Reshaping a minibinder against a DUF559 protein

The target is a DUF559 domain-containing protein from Microbacterium, and the sequence here may be one domain of it.

Target sequence: MADGRAQLPLESVTRYRLHQLGFATPTLQMPISAPGGGRFWMDIAVEEARTFIECDGLSKYRDAGLRGDRSVEDVVLDEKSREDWIRGVTGWRVVRVDSSDMRTLESAEARFRAFGLHPLRPARS

The starting design is a helical minibinder of 84 residues.

Starting sequence: NELKEKFKEIEENPEKIMEKLEERGEEFLEFAEDDFFITEEAIELLKKVLSGSMSIEEAEDRDEDIREQLIFLVDLLLFEIRNA

Structure prediction before any mutation:
Amino acid sequence: MADGRAQLPLESVTRYRLHQLGFATPTLQMPISAPGGGRFWMDIAVEEARTFIECDGLSKYRDAGLRGDRSVEDVVLDEKSREDWIRGVTGWRVVRVDSSDMRTLESAEARFRAFGLHPLRPARS
Amino acid sequence: NELKEKFKEIEENPEKIMEKLEERGEEFLEFAEDDFFITEEAIELLKKVLSGSMSIEEAEDRDEDIREQLIFLVDLLLFEIRNA
Repeated sequence: MADGRAQLPLESVTRYRLHQLGFATPTLQMPISAPGGGRFWMDIAVEEARTFIECDGLSKYRDAGLRGDRSVEDVVLDEKSREDWIRGVTGWRVVRVDSSDMRTLESAEARFRAFGLHPLRPARS
Repeated sequence: NELKEKFKEIEENPEKIMEKLEERGEEFLEFAEDDFFITEEAIELLKKVLSGSMSIEEAEDRDEDIREQLIFLVDLLLFEIRNA
């Protein structure tokens, strides 16, 4: 887990916030079967809460627009379809977070609580 | 979360923390200036403390915002070391 997937700063900070709040170590890059035989790779899976956390950076949408092949609207619609599929086949919640959500322990806790995401135990080292 | 307590953990393994900071520091700096409030000054001050060229007390006395940044940086680096 000290490889390239765990290197993105927002994913690292989100894992840290989950640890601070008492969640068990999440599963990274959990594969979920996609239509047509491929895979969706979920950033963070909080298995004890049956919840996926997707780390959304603004660059996701800016990069799509910079390429010129697809509008920002099309990228958003594709993400909605993916998310609906994931919820439908797994029954899990999908929570999207950005860096402002993870900026402080308090903001991260508020974001997770808004979607009913709670640790099974109080925070312990 | 007093900075002195965090630095007690650092004193046991400052070289490993420095290595992690050098490995990840530019990524956090680039990310932080857009998304978190970690500055180049905070990273440089942490490097000075880890190398022994600046005391913990001297780093704490500079700026309240810098102190918060140092605490966050140290906590994140220690977490990554333990969970790498």

The site centers on the target helix carrying P9, L10, S12, V13, R15, Y16, R17 and H19, with Q7 and L8 in the preceding loop and S99 and R103 on another helix. The structures and the changes in binding described here are all computed, and none is measured. Each step adds mutations to the working design, the best so far, and is compared with it. Mutations always belong to the binder, and since they come in groups, explanations are inferences.

What happens with R24D in helix 1 and F79H in helix 5?

Prediction: the pair is expected to reduce affinity sharply, and the starting design stays. Binder R24 hydrogen-bonds to target S12 and the backbone of Q7, while F79 lies against target R15, Y16 and H19. Aspartate is shorter than arginine and opposite in charge, and histidine is more polar than phenylalanine. Either could matter, but the variant has no reliable pose to inspect.

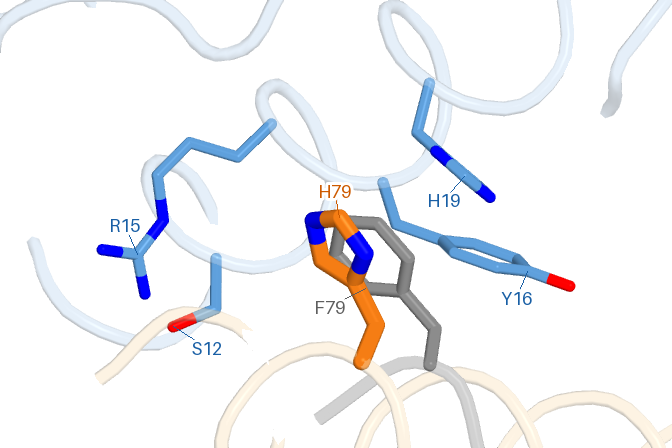
F79H beside target S12, R15, Y16 and H19, with the old side chain gray, the new one orange and target residues blue. In every panel, a dashed line is a polar contact in that particular model; a bond that most other predictions lack is treated as absent in the text.

How do E27Y and F28M in helix 2 fare together with F79L?

Prediction: they come out far behind and are dropped. Binder E27 only grazes target Q7 and P9, but F28 rests on P9. The mutations remove both that ring and the ring of F79, flat surfaces that methionine and leucine may replace poorly. Again the model cannot place the binder with confidence.

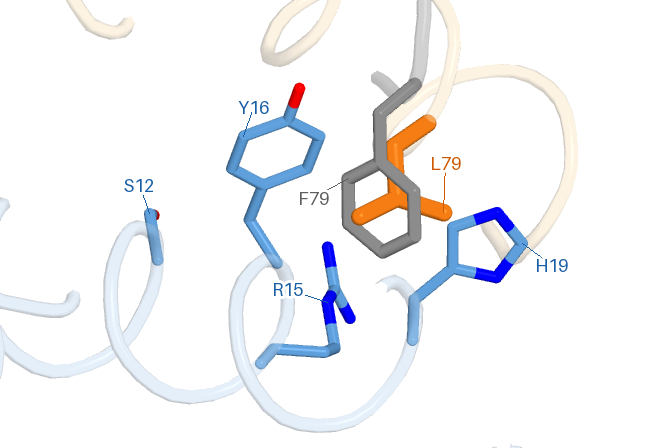
F79L near target S12, R15, Y16 and H19.

What about F28Y with F36G, in the loop after helix 2?

Prediction: this pair is expected to enhance affinity and joins the working design. Tyrosine keeps a ring on target P9. Glycine gives up the contacts of F36 with target V13 and S99 and merely brushes R103, while binder F72 gains contact with target R17. A more flexible loop may let the helices settle better, though the contacts alone do not explain the gain.

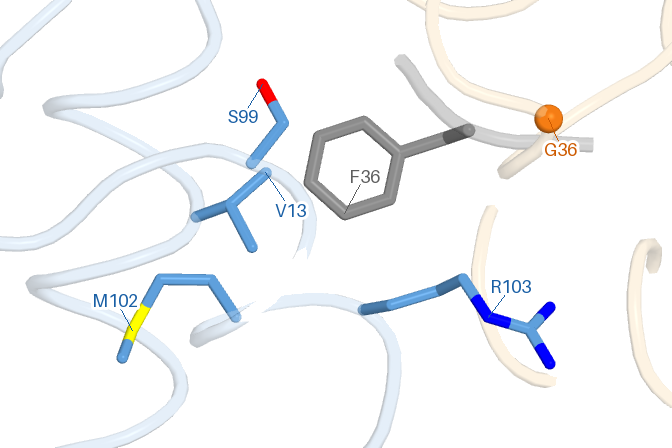
F36G with target V13, S99, M102 and R103.

What follows from F31N and D35L, a turn apart on helix 2?

Prediction: the variant is far superior by the score, and both mutations are kept. Binder F31 covers target P9, L10 and S99, whereas the smaller N31 touches only P9. Binder D35 meets just target S99, with a hydrogen bond; L35 spreads across P9, L10, V13 and S99, bonding to S99 through its backbone. Leucine plausibly suits this largely nonpolar patch better than a charged carboxylate.

The pose also shifts. Binder Y28 now hydrogen-bonds to target S12 and A32 reaches P9, while R24 loses its hydrogen bonds and sits near the like charge of target R15.

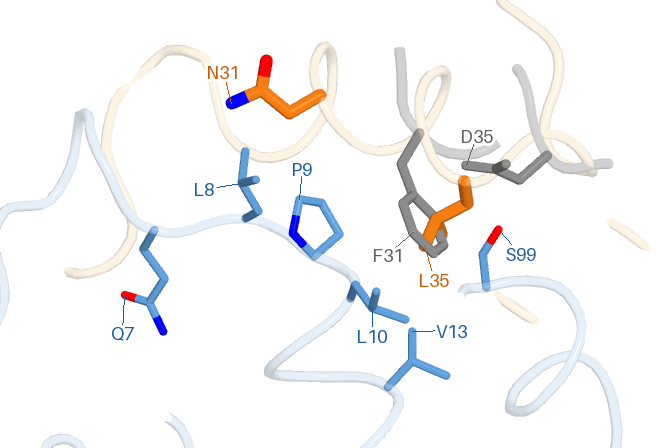
D35L and F31N with target Q7, L8, P9, L10, V13 and S99.

How does the design respond to R24W and the loop mutation F37N?

Prediction: the change is predicted to be very damaging and is not kept. Binder R24 leans on target Q7, but tryptophan hardly reaches Q7 or S12. Asparagine loses the packing of F37 against target S99 and R103. The binder shifts, and Y28 loses its bond to target S12. These losses seem to outweigh any relief of repulsion from target R15.

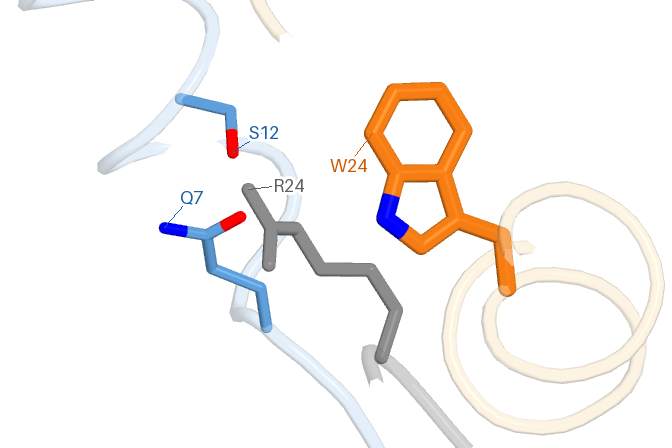
R24W near target Q7 and S12, with the old binder laid onto the new pose.

What do I38V in the loop, L50I in helix 3 and L76V in helix 5 do?

Prediction: they are expected to reduce affinity greatly and are set aside. Binder L76 touches target S12, V13 and Y16, and the shorter valine keeps only Y16. Binder L35 loses target P9 and V13, although F37 gains L10, V13 and M102. Positions 38 and 50 have no lasting target contact, so any effect of theirs may run through the binder's own packing.

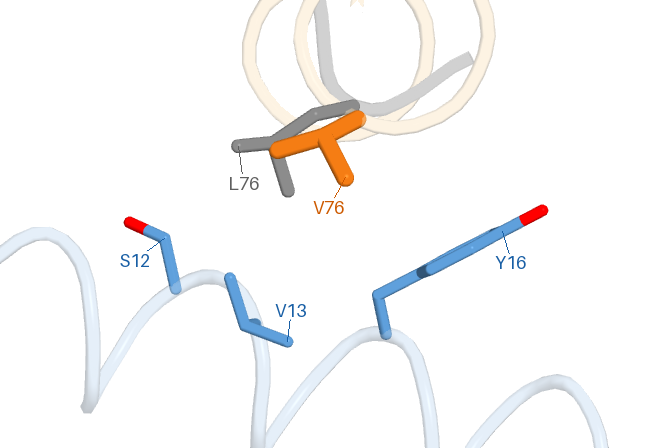
L76V beside target S12, V13 and Y16.

What comes of M18R in helix 1, A32F in helix 2 and A84N at the C-terminus?

Prediction: this variant is inferior by the score and is not adopted. Binder F32 adds target V13 to the P9 contact of alanine, and N84 hydrogen-bonds to target R15. Position 18 stays clear of the target. Binder L35 loses target V13 as F37 gains it, so nonpolar contacts may be changing hands more than growing.

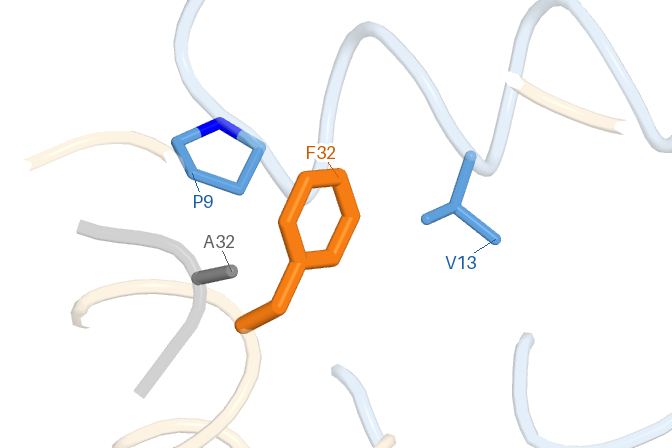
A32F with target P9 and V13.

And A32I with R82E and A84Q at the end of the chain?

Prediction: these come out behind, leaving the working design unchanged. Isoleucine loses the contact of A32 with target P9, and neither E82 nor Q84 holds the target. The pose shifts, and binder Y28 no longer bonds to target S12. A side chain branched so near the backbone may fit this helix position awkwardly.

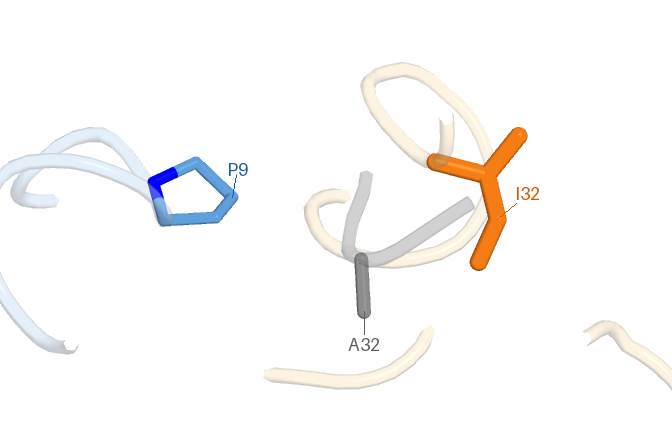
A32I near target P9.

What if A32F and A84N are made without M18R?

Prediction: affinity is again expected to fall, so M18R is not needed for a loss, and the pair is dropped. In a shifted pose, binder F32 covers target P9, L10, V13 and S99, while N84 makes no lasting contact. Binder R24 regains its hydrogen bonds, but Y28 loses target S12 and L35 loses P9. Broad contact by one residue may come at its neighbors' expense.

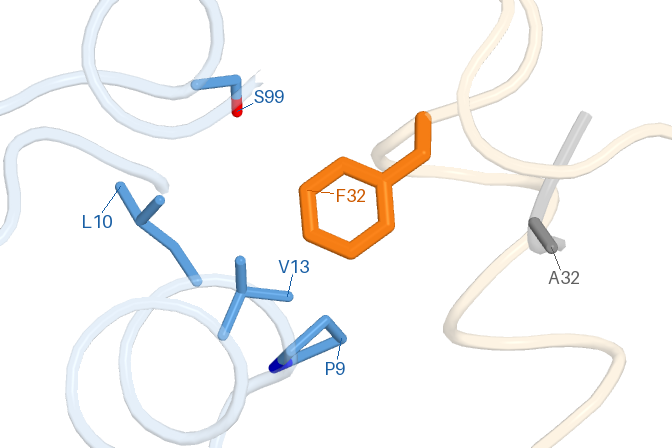
A32F with target P9, L10, V13 and S99, with the old binder laid onto the new pose.

Where do R24A and L76F lead?

Prediction: they lead to a much inferior score and are discarded. Alanine gives up the contact of R24 with target Q7. The bulky F76 keeps target S12 and Y16 but loses V13, and as the pose shifts, binder E80 loses its hydrogen bond to target S12. The ring may be too large for the space along the target helix.

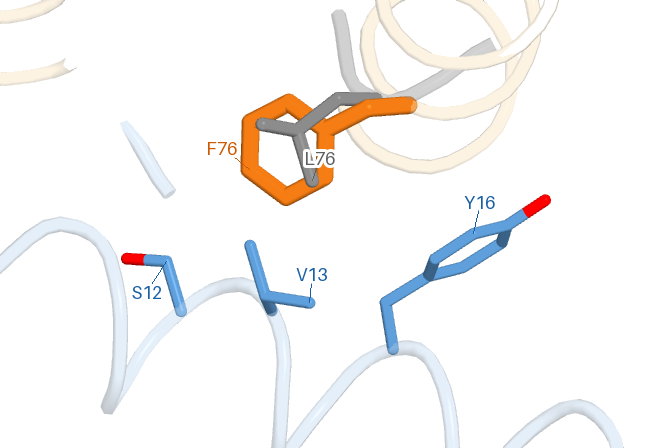
L76F beside target S12, V13 and Y16.

What is the effect of A32V, L35R and F79M?

Prediction: the set is predicted to be highly damaging and is left behind. The binder docks differently: V32 and R35 move to target H19, with R35 bonding to T25, and M79 moves to target V13, M102 and R103. A charge facing the nonpolar patch and the loss of the ring at 79 could each undermine the earlier pose.

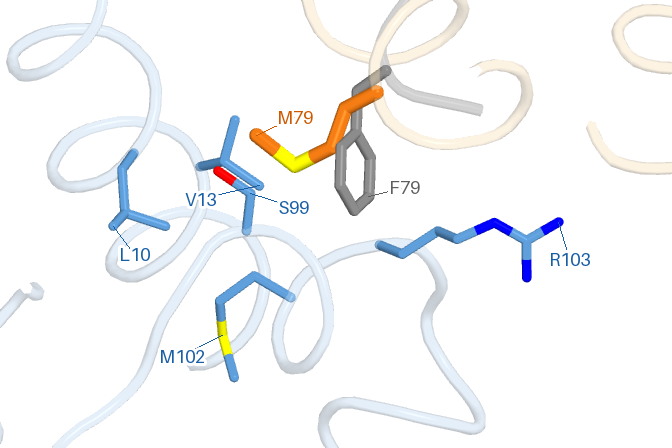
F79M with target L10, V13, S99, M102 and R103, with the old binder laid onto the new pose.

How do F37L and the helix 5 mutations D75Y and F79Y turn out?

Prediction: they fall far behind and are not kept. Binder F37 rests on target S99 and R103, and both D75 and F79 lie against target Y16. Tyrosines at both positions might crowd Y16, but without a dependable pose this remains a guess.

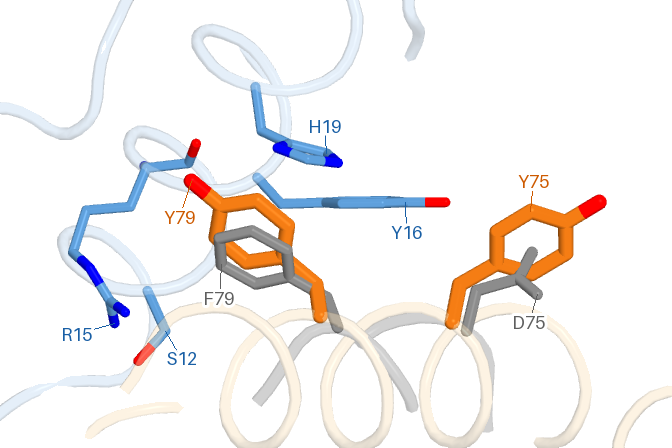
F79Y and D75Y near target S12, R15, Y16 and H19, with the variant laid onto the earlier design's pose.

What about N31K, F79V and A84Q?

Prediction: a large drop in affinity is expected, and the working design stands. In a different pose, binder K31 leaves target P9 for A6 and L8, V79 only skims P9, and Q84 is free of the target. Valine is probably too small to span target R15, Y16 and H19 as phenylalanine does.

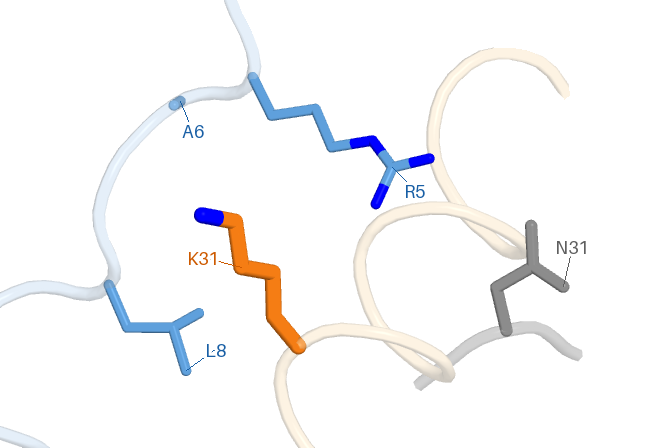
N31K with target R5, A6 and L8, with the old binder laid onto the new pose.

How does R24H fare with L35Y?

Prediction: the pair is far inferior by the score and is dropped. Binder H24 loses hold of the target, and Y35 only brushes target L10, S99 and R103, in place of leucine's close fit. The shifted pose also costs binder Y28 its bond to target S12 and E80 its salt bridge with target R15, which may account for part of the loss.

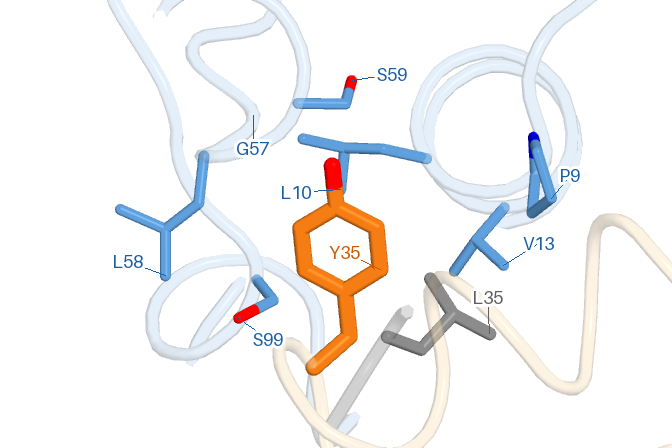
L35Y with target P9, L10, V13, G57, L58, S59 and S99.

What happens when P14I in helix 1 accompanies A32F and L76V?

Prediction: the combination is predicted to be advantageous, and all three enter the working design. Binder F32 stays on target P9, V76 keeps only target Y16, L35 loses target V13, and position 14 remains off the interface. These contacts do not explain the gain. A32F and L76V each appear in losing variants earlier, so context matters. Replacing proline may steady helix 1, but P14I is never tested alone.

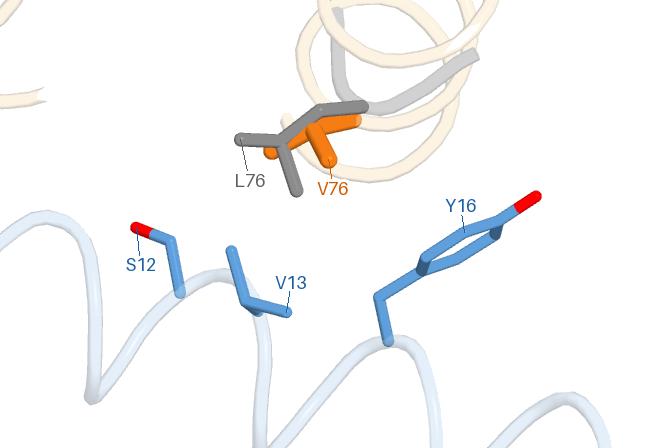
L76V near target S12, V13 and Y16.

What do R24L and N83H, near the end of helix 5, bring?

Prediction: they are predicted to be tolerated, with no clear gain, and are not carried forward. Leucine removes the positive charge near target R15 and just grazes L8. Binder H83 packs against target H19, which asparagine hardly reaches. Arginine at 24 therefore seems dispensable in this background.

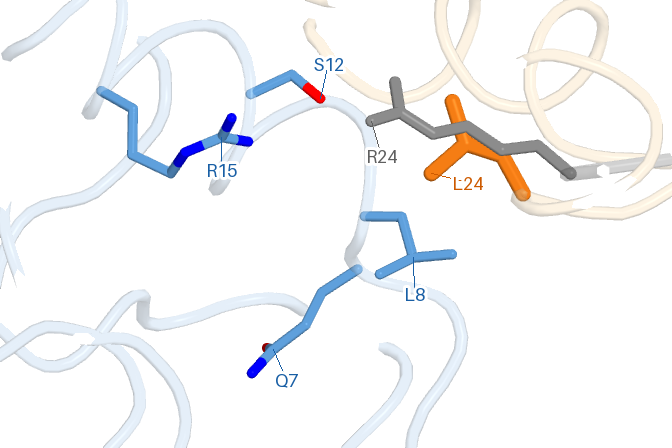
R24L with target Q7, L8, S12 and R15.

And L35Y paired with D75K?

Prediction: the variant comes out about level, so the working design is retained. Binder Y35 keeps leucine's contacts with target P9, L10 and S99, reaches Q7, G57 and L58, and hydrogen-bonds to the backbone of A6. Binder K75 lies on target Y16 as aspartate does, suggesting that negative charge is not essential there. Tyrosine at 35 can be accommodated in this setting, but its wider reach brings the pair no predicted advantage.

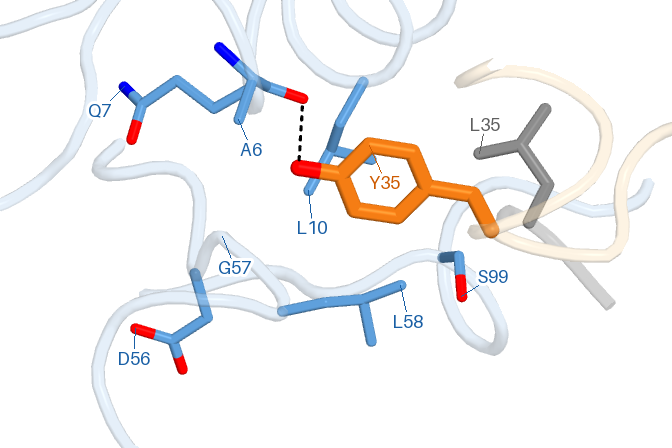
L35Y with target A6, Q7, L10, D56, G57, L58 and S99.

The best design overall carries P14I, F28Y, F31N, A32F, D35L, F36G and L76V. It comes out far ahead of the start in the prediction, with a confidently modelled interface.

Final sequence: NELKEKFKEIEENIEKIMEKLEERGEEYLENFEDLGFITEEAIELLKKVLSGSMSIEEAEDRDEDIREQLIFLVDVLLFEIRNA

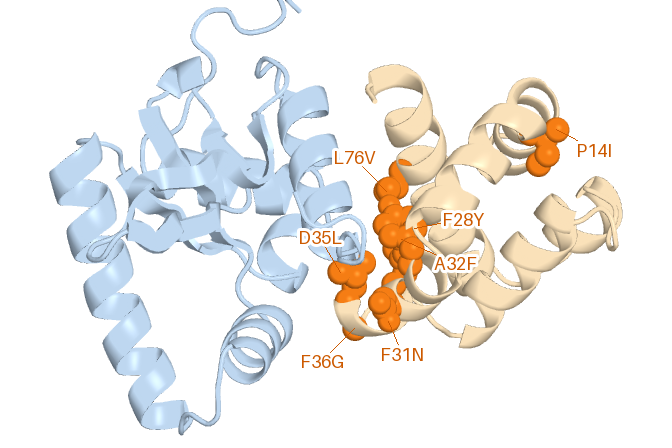
The whole final complex, with the target pale blue, the binder pale orange and side chains that differ from the start as orange spheres.

The predictions favor a binder that covers the target's P9, L10 and S99 patch with helix 2. Leucine suits binder position 35, with tyrosine tolerated in one setting. Binder N31 and F32 flank target P9, Y28 offers a ring to P9 and a hydrogen bond to S12, and G36 leads into F37, which rests on target S99 and R103.

On helix 5, the predictions favor phenylalanine at 79 across target R15, Y16 and H19; every variant replacing it does far worse, though always alongside other mutations. They also favor keeping binder F72 on target V13, a moderate aliphatic side chain at 76 on Y16, and E80 bonded to S12 and paired with R15. They give reason to avoid charge at 35, a ring at 76, branched side chains at 32, and changes that pull Y28 or E80 from their polar partners.